Scientist: The target is a DUF4351 domain-containing protein from Clostridia, or possibly one domain of it: MFAIGYKEGKQQGQELVAKTILALKEKMFNGDVPKIMDMMNIPQADRTFYLEEINKLEEKQDKQHKRRQ

The starting nanobody is: QVQLVESGGGLVQAGGSLRLSCAASGRGFSLLSVGWFRQAPGKEREFVAAINWNGGSTYYADSVKGRFTISRDNAKNTVYLQMNSLKPEDTAVYYCAARYGSSLRRFIERPDYWGQGTQVTVSS

Computed backbone of the complex, before any changes:
């Protein structure tokens, strides 16, 4: 019963974290992702996952930007 | 913070080969996409080759496909550019560049870190 809600909540939380890392990468710290992840207390085991998620977000943003032009 | 140092440039006859090295210092080499740009006198800096952070993808400018090979050695924090069948048109200062993340498109558009460059001169 709770497994579906837990999975959806976890995915939403992961998306928020990825969006936050991406925003900081674009605007601060000269894009120093290890420093950003340290400051956000991202566990080492999760860092590859979040790198892939920010790549997906950047790709989505590129497609949306291209459509508006 | 990432620092990049290129080496291996020099003078070579047309048809010859050179291998450039880009040594990276700082954290997270295994999280960097890394590549090479070049700039000939009086021309705009142009993309040459890139390899993504996990080594799963490479991409080459059309002018160097089949002649140049990019590779990485994460144990040595180093990226290599093997340049074969060199032409006088390959003469340029070659710059190593890097960006965190896997997107080669974003790397090509906006690298975050740059080396000082190494001169490659191909004589006819």

What is the site like?

Colleague: Numbering runs sequentially along each chain. The target offers Lys25 and Glu26 on a helix, a loop from Asn30 to Asp32, then helical Val33 and Pro34. Another helical stretch carries Thr48, Leu51, Asn55 and the acidic Glu52, Glu58, Glu59 and Asp62. All structures and binding outcomes here are computed from models, not measured. The starting nanobody has no reliable pose.

Scientist: What does Ser102Tyr in CDR3 do?

Colleague: It is predicted to leave binding about unchanged. Neither the small hydroxyl nor the aromatic ring yields a trustworthy pose, so the parent sequence stays.

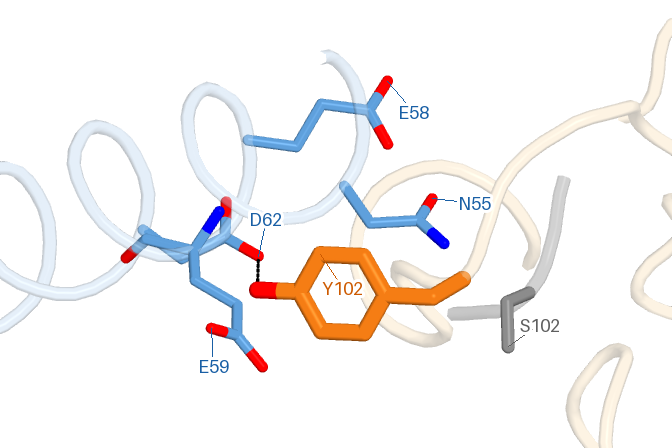
Ser102Tyr near target Asn55, Glu58, Glu59 and Asp62, with the old side chain gray, the new orange and the target blue. Each close-up shows one of several predicted models, with close polar atoms joined by dashes; the discussion ignores those that don't recur across predictions.

Scientist: And Tyr100Asn, in the same loop?

Colleague: That candidate is expected to be a weaker binder and is dropped. It trades a large ring for a small amide, but with both poses uncertain, contacts cannot explain the result.

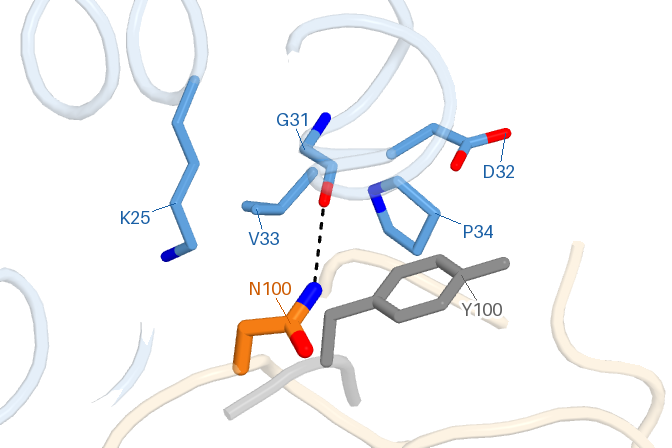
Tyr100Asn with target Lys25 and Gly31 through Pro34.

Scientist: What about Arg105Tyr/Asp112Ser, both in CDR3?

Colleague: The pair is predicted to boost binding and becomes the parent sequence. Two charges disappear, and a pose emerges with Tyr105 grazing target Asp62 and Ser112 brushing target Asn30. Either substitution could be responsible.

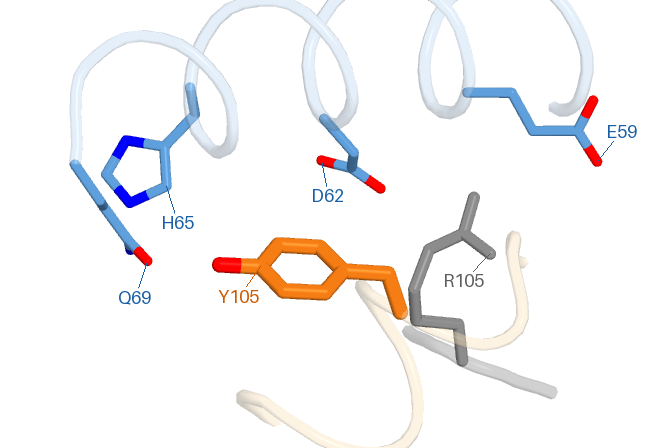
Arg105Tyr with target Glu59, Asp62, His65 and Gln69.

Scientist: How does Gly28Glu/Leu31Phe in CDR1 fare?

Colleague: It is predicted to stabilize the complex greatly, and both substitutions carry forward. Gly28 has no lasting contact, whereas Glu28 rests against target Leu51. Leu31 meets only Leu51, while the broader Phe31 also reaches target Glu52. Elsewhere, binder Trp53 and Ser102 engage target Asn55, and Ser102 bonds to target Glu58, though a salt bridge to target Asp62 and a hydrogen bond to target Asn30 go. Better coverage of the helix may explain the pair's gain.

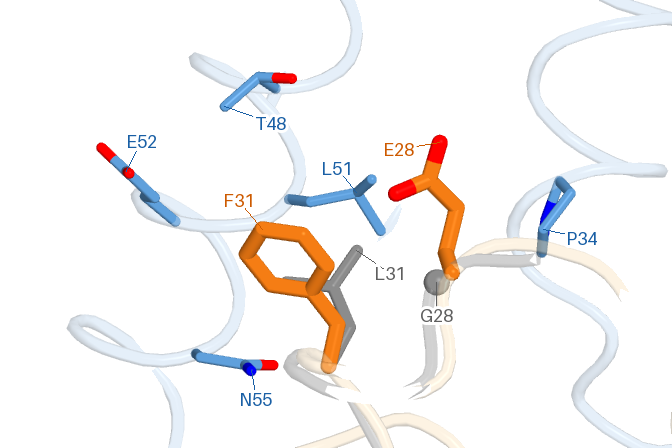
Gly28Glu/Leu31Phe with target Pro34, Thr48, Leu51, Glu52 and Asn55, the old binder overlaid on the new pose.

Scientist: What happens with Tyr105Arg?

Colleague: Restoring arginine is predicted to boost binding, giving a new parent sequence. Like tyrosine, it only skims target Asp62, though positive charge may suit this acidic area. Binder Phe31 adds packing on target Thr48 and a backbone hydrogen bond to Asn55, and binder Tyr100 reaches target Leu51. Binder Arg27 leaves target Pro34, Asp38 and Arg47.

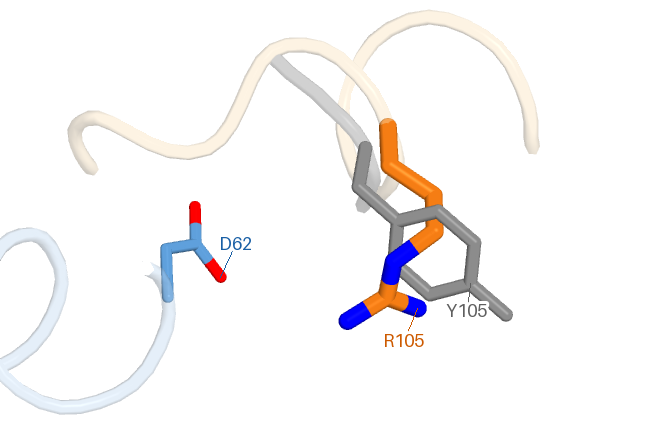
Tyr105Arg beside target Asp62.

Scientist: And Arg105Asp?

Colleague: A weaker binder is expected, so arginine stays. Aspartate gains a salt bridge to target Lys66 but puts negative charge beside target Asp62, and the contacts just gained by binder Phe31 and Tyr100 vanish. Repulsion plausibly outweighs the new bridge.

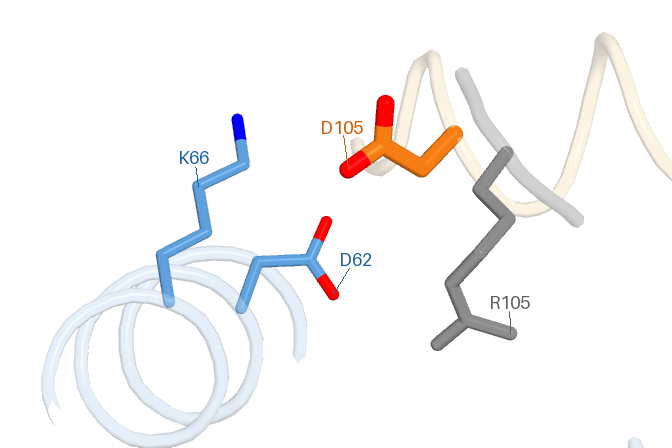
Arg105Asp with target Asp62 and Lys66.

Scientist: What does Arg99Phe/Tyr100Trp in CDR3 give?

Colleague: It is predicted to destabilize the complex severely and is set aside. Arg99, despite the nearby positive charge of target Lys25, bonds to that residue's backbone and forms a salt bridge with target Glu26. Phenylalanine merely leans on Lys25. Tyr100 covers target Val33, Pro34 and Leu51, while tryptophan gives up Leu51 for Gly31 and Asp32. The pose shifts and binder Phe31 loses contacts. Lost charge pairing, extra bulk or both could be the cause.

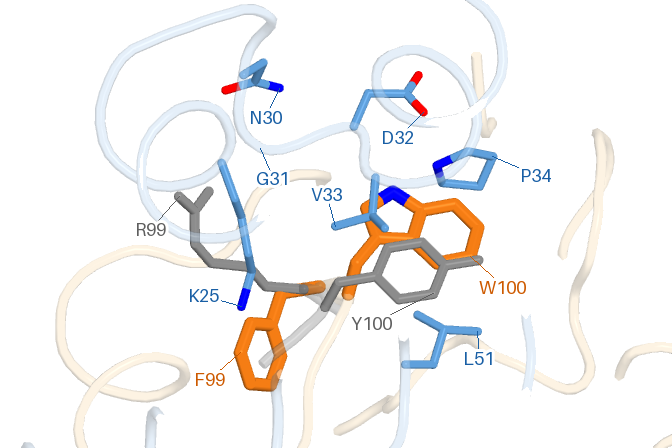
Arg99Phe/Tyr100Trp with target Lys25, Asn30 through Pro34, and Leu51.

Scientist: What about Gly101Ala, next along the loop?

Colleague: This candidate is expected to be a far weaker binder, so glycine remains. Its backbone hydrogen bond to target Asn55 gives way to one with target Lys25, and alanine presses on target Leu51. The binder moves, pulling Phe31 off target Thr48, Glu52 and Asn55. The loop probably lacks room for even a methyl group, or needs glycine's backbone freedom.

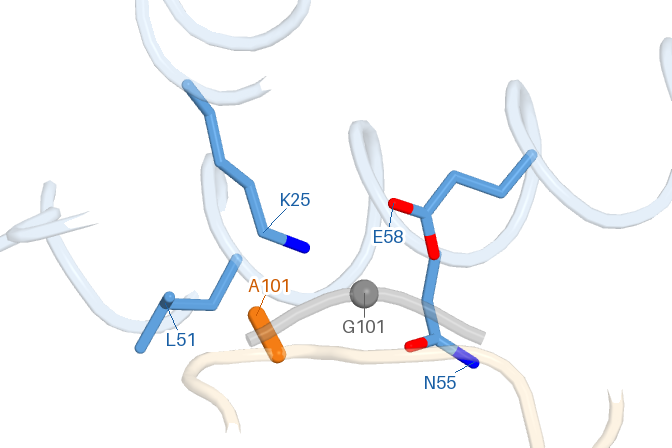
Gly101Ala with target Lys25, Leu51, Asn55 and Glu58.

Scientist: How does Phe31Met in CDR1 compare?

Colleague: It is predicted to diminish binding and is not kept. Methionine retains target Leu51 but loses Thr48, Glu52 and Asn55, and binder Trp53 and Ser102 lose hydrogen bonds to target Glu59. A flexible chain seems to cover this surface less well than a flat ring.

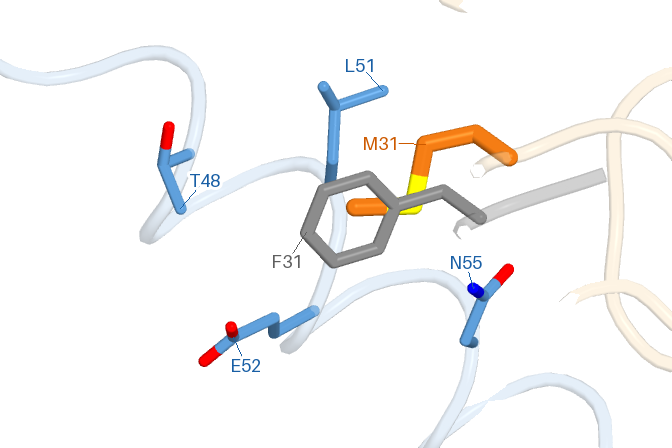
Phe31Met with target Thr48, Leu51, Glu52 and Asn55.

Scientist: And Phe31Met/Ser103Asp?

Colleague: Together they are predicted to diminish binding sharply, and the parent sequence stands. Met31 touches target Leu51 and Glu52 but misses Thr48 and Asn55. In CDR3, Asp103 keeps serine's contacts with target Glu58, yet replaces its hydrogen bond to target Asp62 with a like-charge encounter. Since the drop exceeds that of Phe31Met alone, the aspartate probably adds its own penalty.

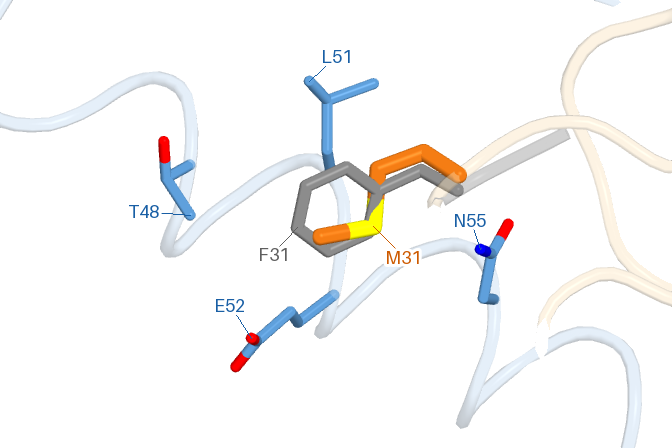
Phe31Met, from the double substitution, with target Thr48, Leu51, Glu52 and Asn55.

Scientist: What comes of Tyr100Asn/Ser112Ile?

Colleague: The prediction is a less stable complex, so neither is adopted. Asn100 bonds to and touches target Val33 but loses tyrosine's contacts with Lys25, Pro34 and Leu51. Ile112 lies against target Gly31, without serine's hydrogen bond to the Asn30 backbone. Both may matter, and the earlier Tyr100Asn result is consistent with a cost to losing the ring.

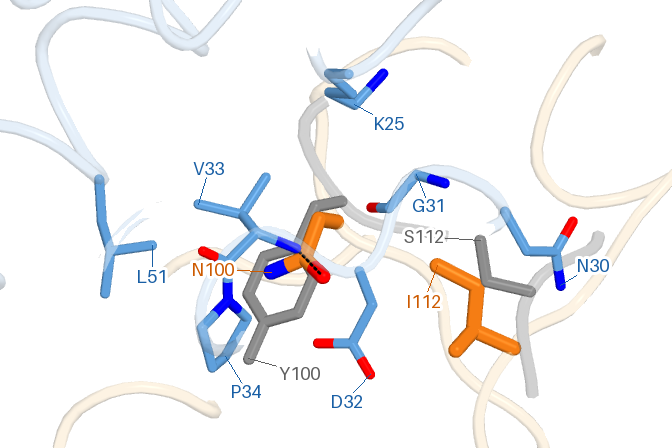
Tyr100Asn/Ser112Ile with target Lys25, Asn30 through Pro34, and Leu51.

Scientist: What about Ser103Gly/Arg106Gln in CDR3?

Colleague: That is expected to make a weaker binder and is passed over. Gly103 bonds through its backbone to target Asn55, abandoning serine's partners Glu58 and Asp62. Arg106 forms salt bridges with target Glu26 and Glu58, whereas neutral glutamine packs against Glu58 and Asp62 and hydrogen-bonds to the latter. The pose changes too. The missing bridges are a plausible cause, but the two effects cannot be separated.

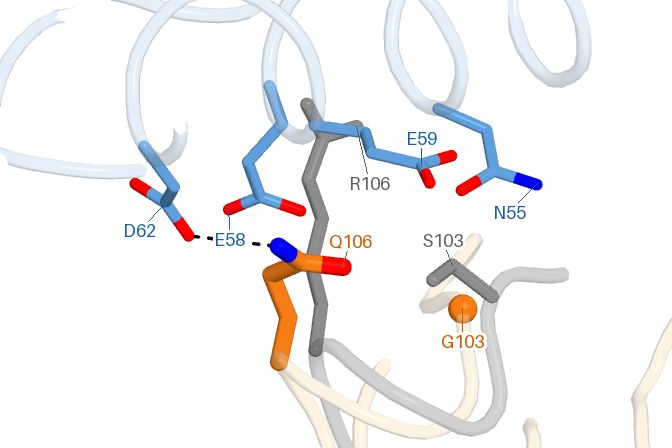
Ser103Gly/Arg106Gln with target Asn55, Glu58, Glu59 and Asp62, the old binder overlaid on the new pose.

Scientist: What does Trp53Met in CDR2 do?

Colleague: It is predicted to destabilize the complex, so tryptophan stays. Trp53 lies against target Glu52 and Asn55 and hydrogen-bonds to Glu59. Methionine, with neither a ring nor a side-chain donor, keeps only Asn55. Binder Phe31 also loses contacts, suggesting that the two aromatics support each other's placement.

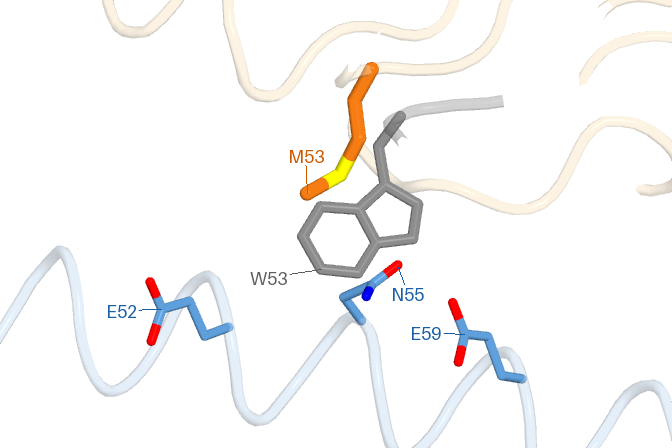
Trp53Met with target Glu52, Asn55 and Glu59.

Scientist: And Phe31Leu?

Colleague: Returning to leucine is predicted to diminish binding greatly, and phenylalanine is retained. Leucine holds only target Leu51, losing Thr48, Glu52 and Asn55. Binder Glu28 is still present, so this isolates the value of Phe31. Hydrophobicity alone appears insufficient without the ring's breadth.

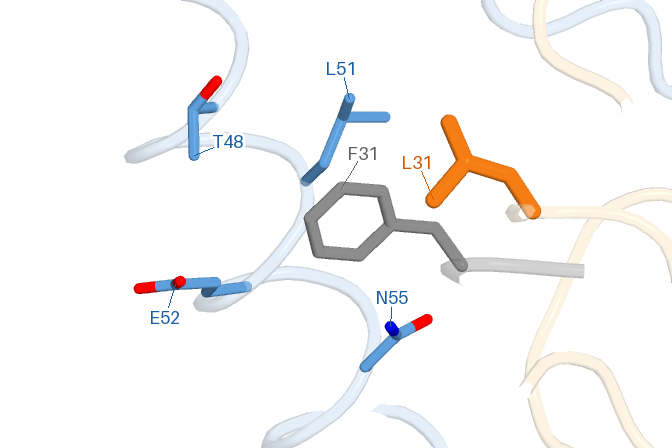
Phe31Leu with target Thr48, Leu51, Glu52 and Asn55.

Scientist: How about Asn52Phe in CDR2?

Colleague: Predicted binding is essentially the same, and the parent sequence is unchanged. Asparagine hardly reaches target Glu59, and phenylalanine finds no consistent partner. The pose shifts, costing binder Phe31 and Trp53 contacts while binder Gln1 gains bonds to target Asn30 and Asp32. These changes may offset each other.

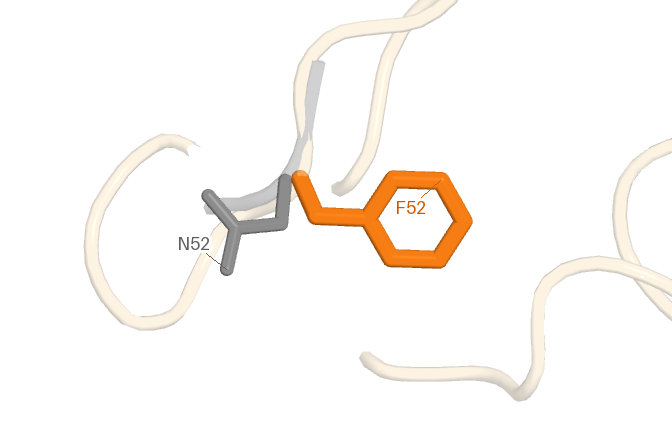
Asn52Phe, the old binder overlaid on the new pose, with no target residue near enough to draw.

Scientist: What is the result of Ser103Gln/Arg110Asn in CDR3?

Colleague: The candidate is expected to be a weaker binder and is not taken forward. Gln103 only brushes target Asn55, Glu58 and Glu59, losing serine's bonds to Glu58 and Asp62. Asn110 loses arginine's hydrogen bond to the target Glu26 backbone, and the binder repositions. Glutamine may be too long or asparagine too short.

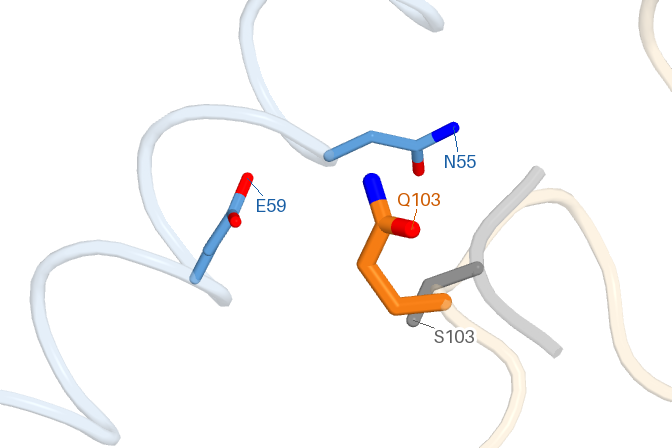
Ser103Gln with target Asn55 and Glu59, the old binder overlaid on the new pose.

Scientist: And Tyr100Glu/Ser103Lys?

Colleague: It is predicted to destabilize the complex drastically and is discarded. No dependable pose remains, so new contacts cannot be assigned. Glutamate puts charge where tyrosine covers nonpolar target Val33, Pro34 and Leu51, and lysine is much longer than the serine beside target Glu58 and Asp62. Either could disrupt the fit.

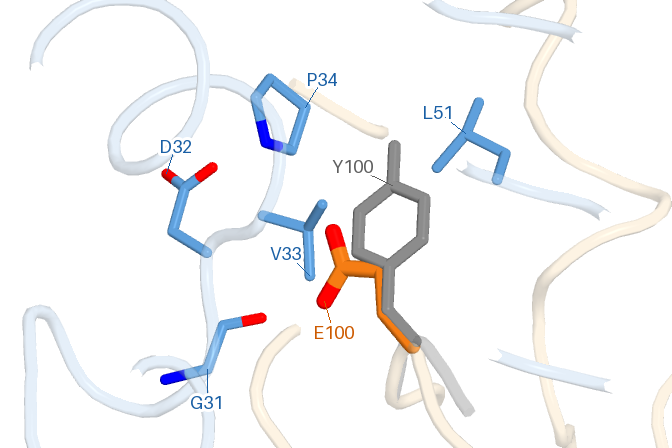
Tyr100Glu with target Gly31 through Pro34 and Leu51, the variant overlaid on the earlier pose.

Scientist: Which design is best overall?

Colleague: The one carrying Gly28Glu/Leu31Phe/Asp112Ser, with Arg105 restored. It has a confidently modelled interface and is expected to be a far stronger binder than the start: QVQLVESGGGLVQAGGSLRLSCAASGREFSFLSVGWFRQAPGKEREFVAAINWNGGSTYYADSVKGRFTISRDNAKNTVYLQMNSLKPEDTAVYYCAARYGSSLRRFIERPSYWGQGTQVTVSS

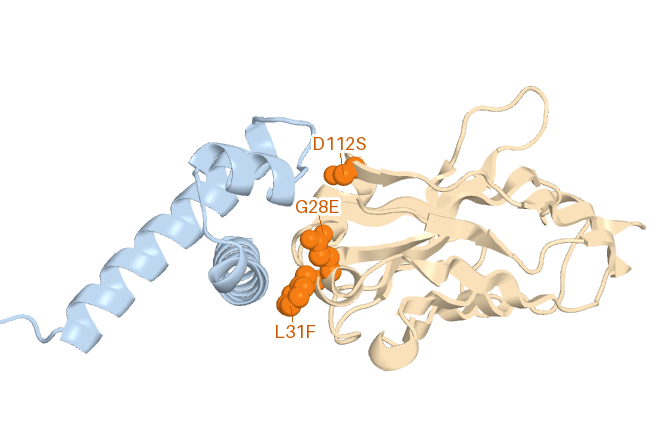
The final complex, target pale blue and binder pale orange, with side chains that differ from the start as orange spheres.

Scientist: So what does this target want from a binder?

Colleague: The predictions favor aromatic coverage: binder Phe31 across target Thr48, Leu51 and Glu52, Trp53 over Glu52 and Asn55, and Tyr100 on Val33, Pro34 and Leu51. They also favor a compact CDR3 segment, with Gly101, Ser102 and Ser103 hydrogen-bonding along target Asn55 to Asp62.

Around this core, binder Arg99 and Arg106 pair with target glutamates, Arg110 bonds to the Glu26 backbone, and arginine is preferred at 105. Binder Glu28 touches target Leu51, while Ser112 and Tyr113 hold target Asn30 and Asp32. Apart from Arg105, these peripheral residues are never varied alone, so their individual worth is less certain.

The predictions argue against replacing the rings at binder positions 31, 53 or 100 with smaller side chains, adding even a methyl at 101, or placing aspartate at 103 or 105, next to target Asp62.